Mutating a minibinder against a DnaK suppressor-like protein

The starting design is a 68-residue minibinder that lays two helices against a mostly helical surface of a DnaK suppressor-like protein from Desulfuromonas. The target sequence may cover only one domain.

Target: MNKSQRQRIKRRIEAQLTCFERQARQGQLSRGDLLRSFRLRSALARVDSESFGRCLRCEQPLNFDLLQNHPERMICGECLNRS

Starting design: FRLRSPKLSPRSREILDAFGDHYRKLVSLDGGRAEVIREEAEKALRELADNLGLSESLYREVAREIFN

Modelled complex:
Amino acid sequence: MNKSQRQRIKRRIEAQLTCFERQARQGQLSRGDLLRSFRLRSALARVDSESFGRCLRCEQPLNFDLLQNHPERMICGECLNRS
Amino acid sequence: FRLRSPKLSPRSREILDAFGDHYRKLVSLDGGRAEVIREEAEKALRELADNLGLSESLYREVAREIFN
């Protein structure tokens, strides 16, 4: 994953977390969005590392379109099927 | 927020510290729903710990520090 792609994902995560925090202040953050916010915060902690976007098990790159929608993904589908 | 466990790798520590910080922020912002926030946080922490490969004992230690 190149730096431009990583920065797009980072900005998307930051924007969504900002939105979720606003909703939380208003008492309007749904349970599903609460769960998603934890997933996104963990992804934000990883986004600047060189290993972001690679499977933790096999090091194969994860699909960029997948990461745009599911930036919390750490393990590719192939490795998930083995566990 | 900072986890005290000495068994965490630097990478796992960084990720889990961020998790705990987020949990505390949400409880601060929406304290009337602290139980709901904790329930969802517990689901998310279990998922994260599995992805990071934490042992069950290490997971319990981390969870105790974050939620208490």

All structures and effects here are computed predictions, not measurements, and real binding may differ.

Binder residues F19, H22, Y23 and L26 on helix 1, and A41 and A44 on helix 2, gather around target F38. Salt bridges join binder K25 to target E21, binder E39 and E40 to target R31, and binder E47 to target R39. Binder R11 and K43 lie near like charges, target R46 and R31 respectively. Each design is compared with the parent sequence, the best one so far.

A18->Q + A44->S is expected to hurt binding. On helix 1, A18 only grazes target R41 and A45, whereas Q18 hydrogen bonds to the first and rests on the second. S44 still meets target F38. A hydroxyl beside that ring may cost more than the new bond returns, but the two effects cannot be separated.

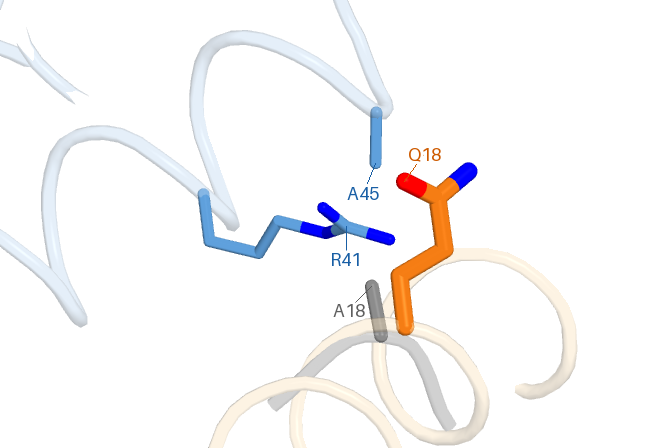
A18->Q beside target R41 and A45, with the old side chain gray, the new one orange and target residues blue. In every panel, a dashed line is a polar contact in that particular model; the discussion ignores those that don't recur across predictions.

With D30->N, predicted binding is unchanged. This loop residue goes from brushing target A24 and G27 to hydrogen bonding with the A24 backbone. Binder L29 loses its packing against target E21 and A24, which may offset the gain.

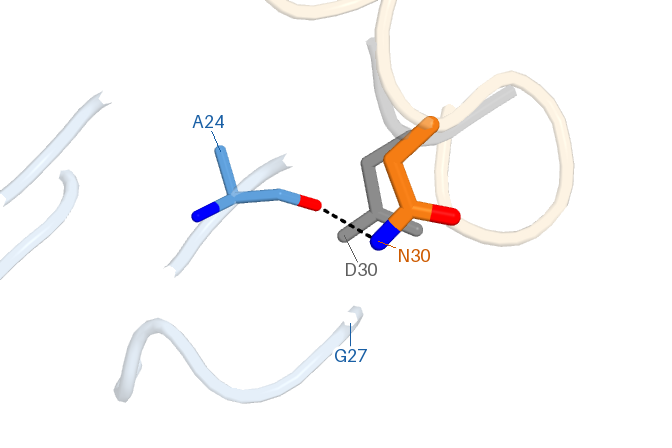
D30->N beside target A24 and G27.

I15->K + E47->I is expected to reduce affinity greatly. I15 lies against target S42 and R46, while K15 moves to target A45 and bonds to its backbone. I47 trades the salt bridge with target R39 for contact with target M74. Both mutations make the binder more positive, which plausibly suits this arginine-rich surface poorly.

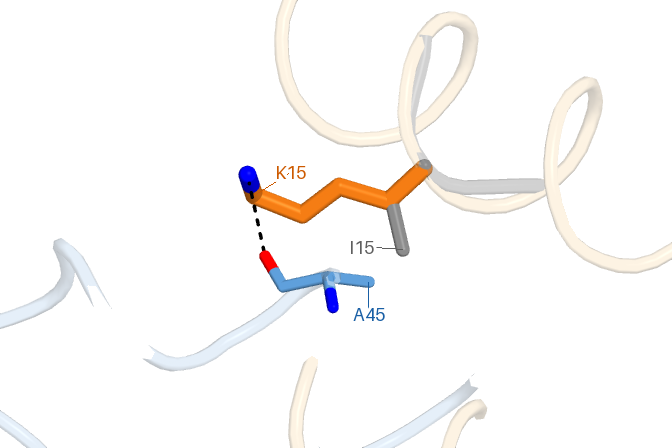
I15->K near target A45, with the old binder laid onto the new pose.

E47->D is expected to make little difference. The shorter acid on helix 2 still forms the salt bridge with target R39.

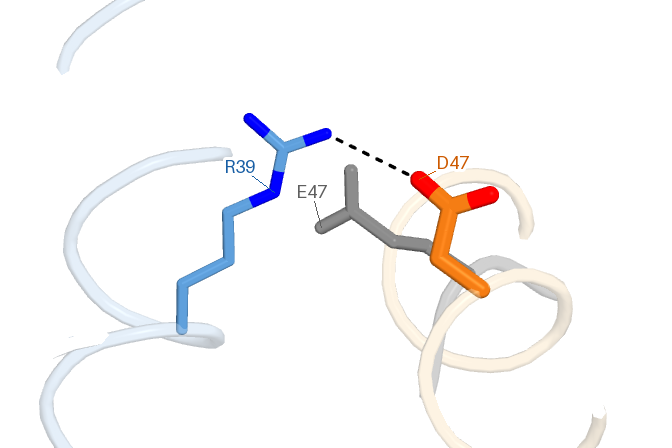
E47->D beside target R39.

N51->M leaves predicted affinity where it was. Both side chains rest against target M74, and making this helix 2 contact more hydrophobic brings no evident benefit.

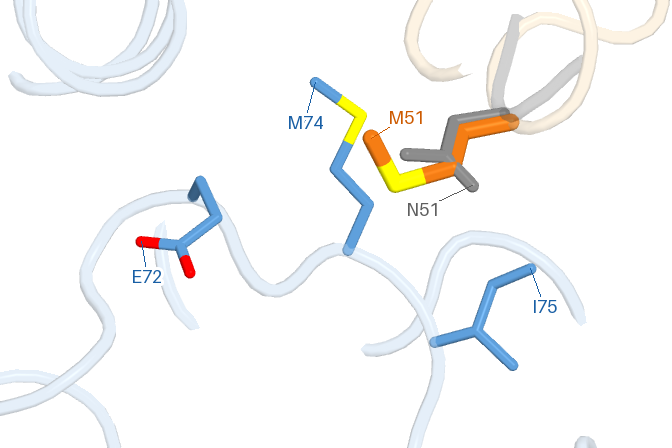
N51->M with target E72, M74 and I75.

The design with A18->D + K43->V is expected to be a weaker binder. D18 turns a faint contact into a salt bridge with target R41, and V43 replaces a like charge near target R31 with packing against target L35. These changes look favorable, so the contacts do not explain the result. One possibility is that aspartate and valine both favor a helix less than the residues they replace.

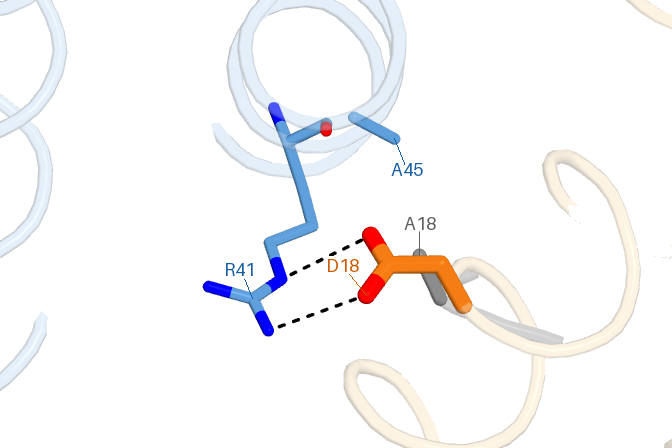
A18->D beside target R41 and A45.

For A18->S + K25->L, predicted binding is about the same. S18 gains a hydrogen bond to target R41, while L25 stays against target E21 but cannot keep the salt bridge. The effects may cancel, or both may be small.

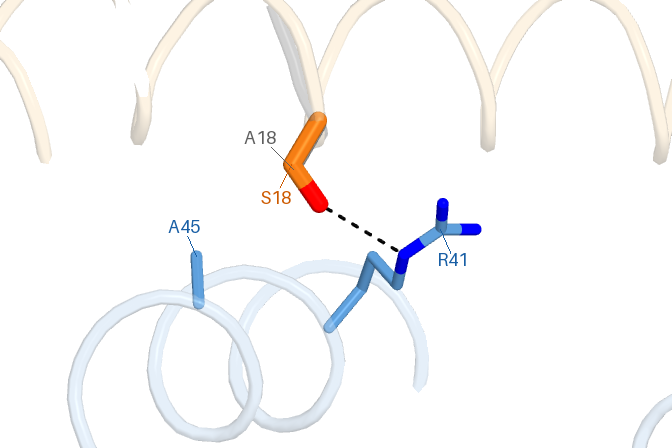
A18->S beside target R41 and A45.

R33->E is expected neither to help nor to hurt. The loop arginine hydrogen bonds to the backbone of target L29, and the glutamate finds no lasting partner, so that bond appears to contribute little.

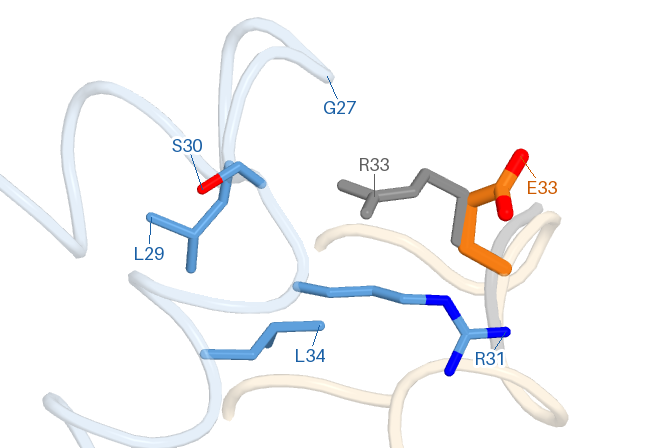
R33->E with target G27, L29, S30, R31 and L34.

D50->E has no clear effect on predicted affinity. Either acid at this helix 2 position only skims target R57.

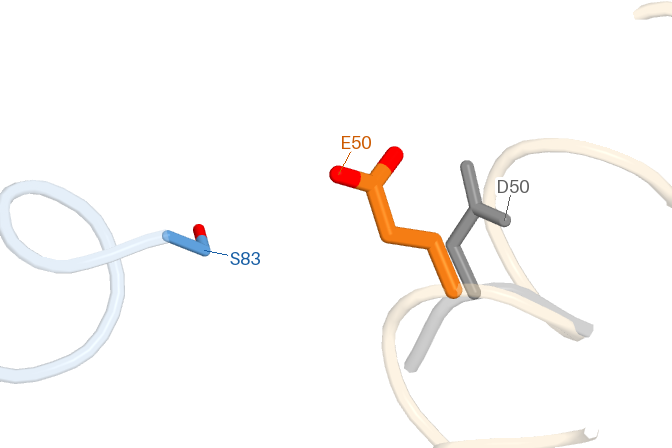
D50->E shown with target S83.

With R33->A, predicted binding is unchanged. Alanine also gives up the bond to the target L29 backbone, further suggesting that the arginine is dispensable.

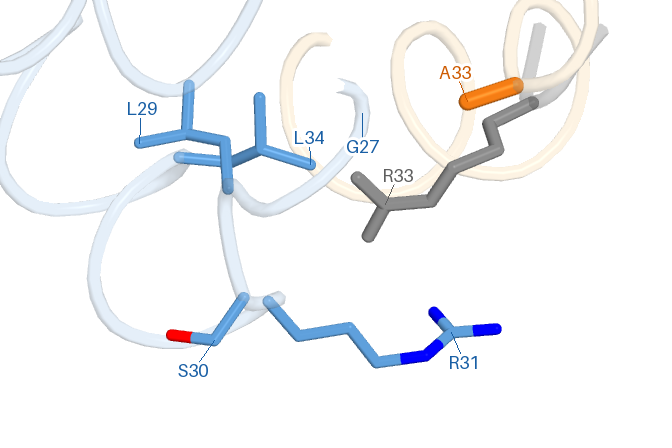
R33->A with target G27, L29, S30, R31 and L34.

I15->V + L29->A is expected to bind about as well as the parent sequence. V15 preserves the packing against target S42 and R46. Binder A29 largely withdraws from target E21, A24 and R25, and binder K25 loses its salt bridge to target E21. This end of helix 1 seems to tolerate a looser fit.

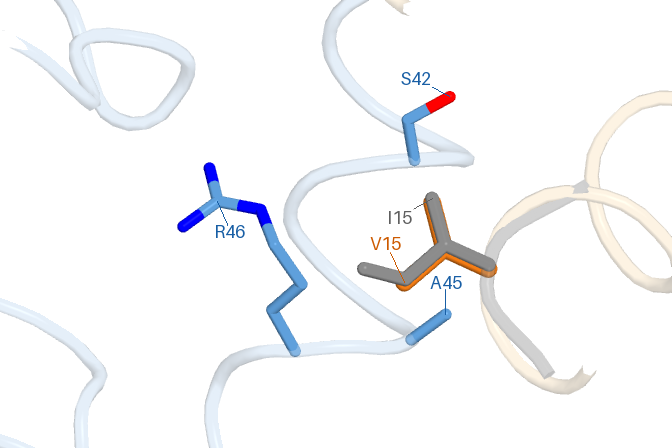
I15->V beside target S42, A45 and R46.

Y23->L + E47->L leaves predicted binding much as before. Leucine takes over the tyrosine's contact with target F38, while L47 loses the salt bridge to target R39 and makes no stable replacement. That bridge therefore looks optional, which points toward K15 as the problem in I15->K + E47->I, without proving it.

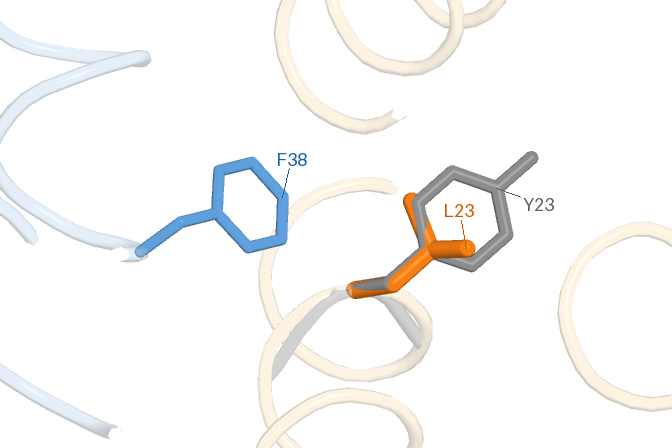
Y23->L beside target F38.

V36->S is expected to be neutral. On helix 2, packing against target R31 gives way to a hydrogen bond with the same residue, apparently an even exchange.

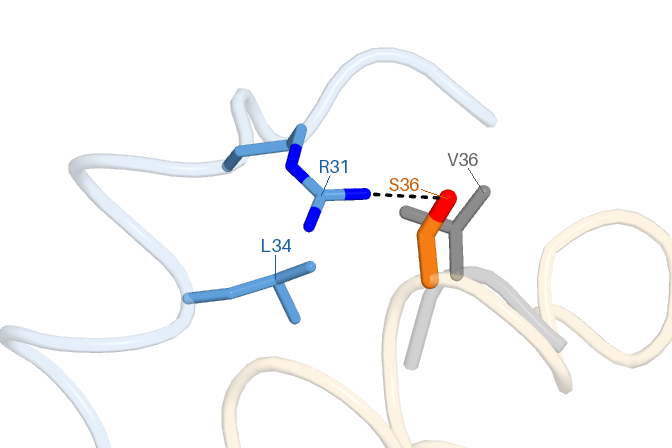
V36->S near target R31 and L34.

With A41->F + L48->V, predicted binding is reduced. F41 touches target F38, as the alanine does. L48 reaches target S42 and M74, but the shorter V48 loses M74 and scarcely meets S42. The lost packing is a plausible cause, although the added bulk at binder position 41 could also contribute.

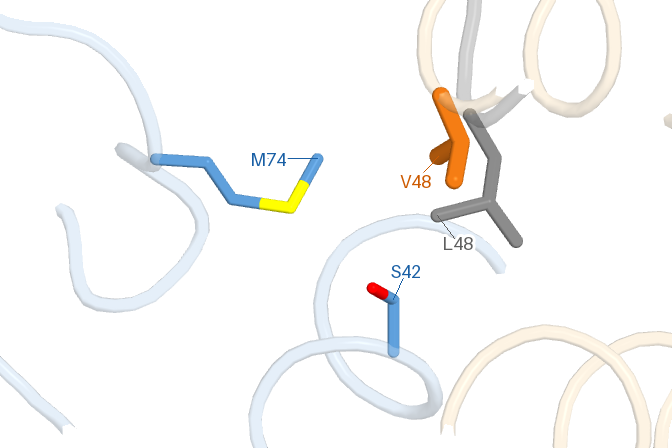
L48->V near target S42 and M74.

E14->R is expected to enhance affinity. On helix 1, E14 hardly reaches target A45, whereas the long arginine donates a hydrogen bond to its backbone. Binder R11 also ceases to sit close to target R46, but that happens in neutral and weaker designs too, so the new bond is the likelier explanation. This is the first mutation carried forward, and the design becomes the parent sequence.

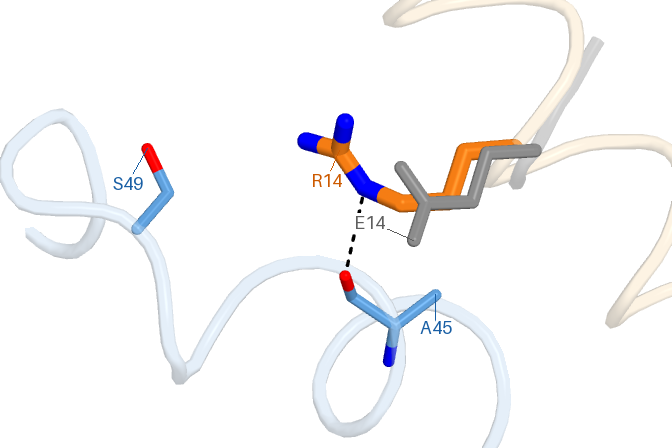
E14->R near target A45 and S49.

Y23->K + D50->E leaves predicted affinity level with the new parent sequence. K23 maintains contact with target F38, presumably through its hydrocarbon stem. Binder position 50 goes from a glancing contact with target R57 to a backbone hydrogen bond, without a clear gain.

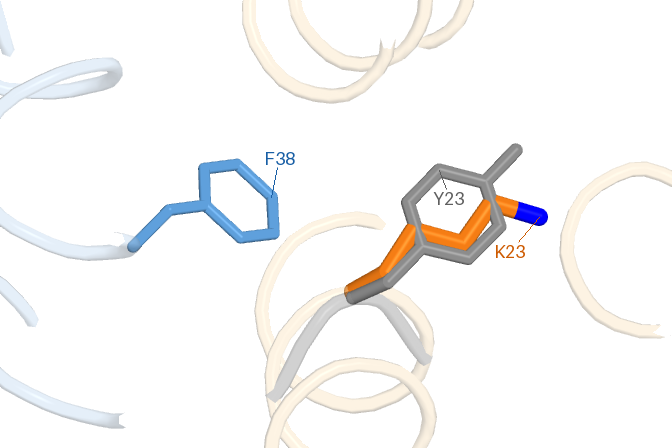
Y23->K beside target F38.

The design with R11->E + F19->L is expected to be a stronger binder. In the parent sequence R11 only brushes target L56, while E11 hydrogen bonds to target S51, and its negative charge may better suit the neighborhood of target R46. L19 replaces the phenylalanine against target F38. Helix 2 also gains contacts: binder I37 with target F38, binder E40 with target L35, and a backbone hydrogen bond between binder N51 and target R57. The smaller leucine may let that helix settle closer, but neither mutation is tested alone. Both join R14 in the parent sequence.

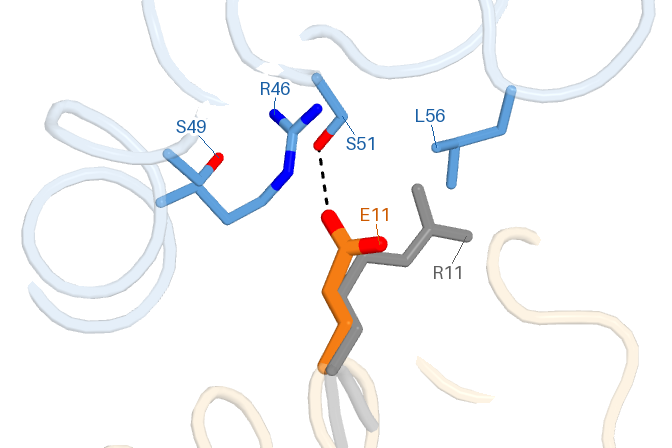
R11->E with target R46, S49, S51 and L56.

L8->F + R33->N is expected to have little effect. Neither residue at loop position 8 holds a contact with the target. N33 loses the backbone bond and only grazes target L29 and L34, in keeping with the earlier tolerance at this position.

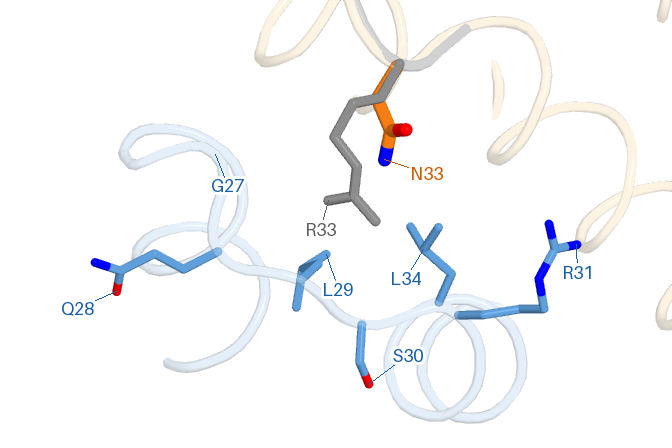
R33->N with target G27, Q28, L29, S30, R31 and L34.

With A41->W, predicted binding is unchanged. Tryptophan keeps the contact with target F38, while binder L19 gains target S42 and binder N51 loses target I75. Room for so large a ring suggests that L48->V drove the loss in A41->F + L48->V, though both the ring and the parent sequence differ.

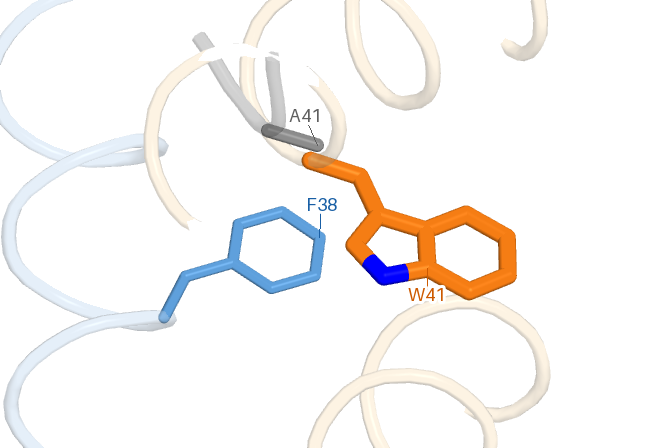
A41->W beside target F38.

The best design overall carries R11->E + E14->R + F19->L. It is expected to be a much stronger binder than the starting design, and its interface is predicted with confidence.

Final design: FRLRSPKLSPESRRILDALGDHYRKLVSLDGGRAEVIREEAEKALRELADNLGLSESLYREVAREIFN

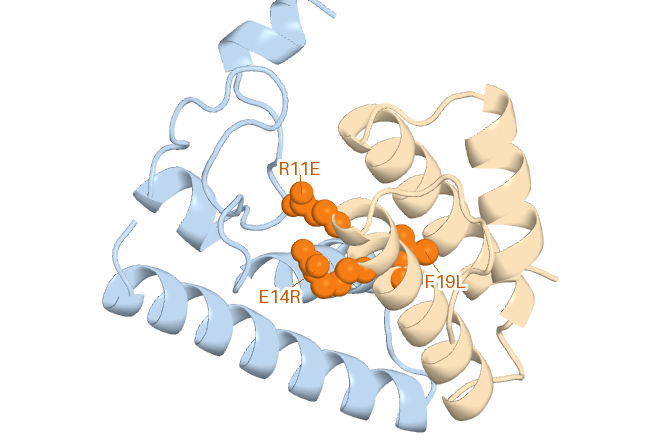
The final complex, with the target pale blue, the binder pale orange and the side chains that differ from the start as orange spheres.

The predictions favor a binder that surrounds target F38 with mostly nonpolar side chains, here L19, H22, Y23, L26, I37, A41 and A44. Binder position 23 need not be aromatic, and position 41 accepts tryptophan without benefit. On the flanks, the favored residues are a branched hydrophobic one at position 15, against target S42 and R46, and one at position 48 long enough to reach target M74, such as leucine. Arginine at binder position 14, able to reach the target A45 backbone, is the only gain isolated to one mutation, although that bond is not among the final design's steady contacts. Glutamate at position 11, bonded to target S51, is favored together with leucine at 19.

The predictions argue against lysine at binder position 15, serine at 44, valine at 43 or 48, isoleucine at 47, and glutamine or aspartate at 18, though each is seen only in a pair of mutations. The substitutions tried at positions 30, 33, 36, 50 and 51 matter little, and an extra hydrogen bond or salt bridge often brings no gain in predicted affinity.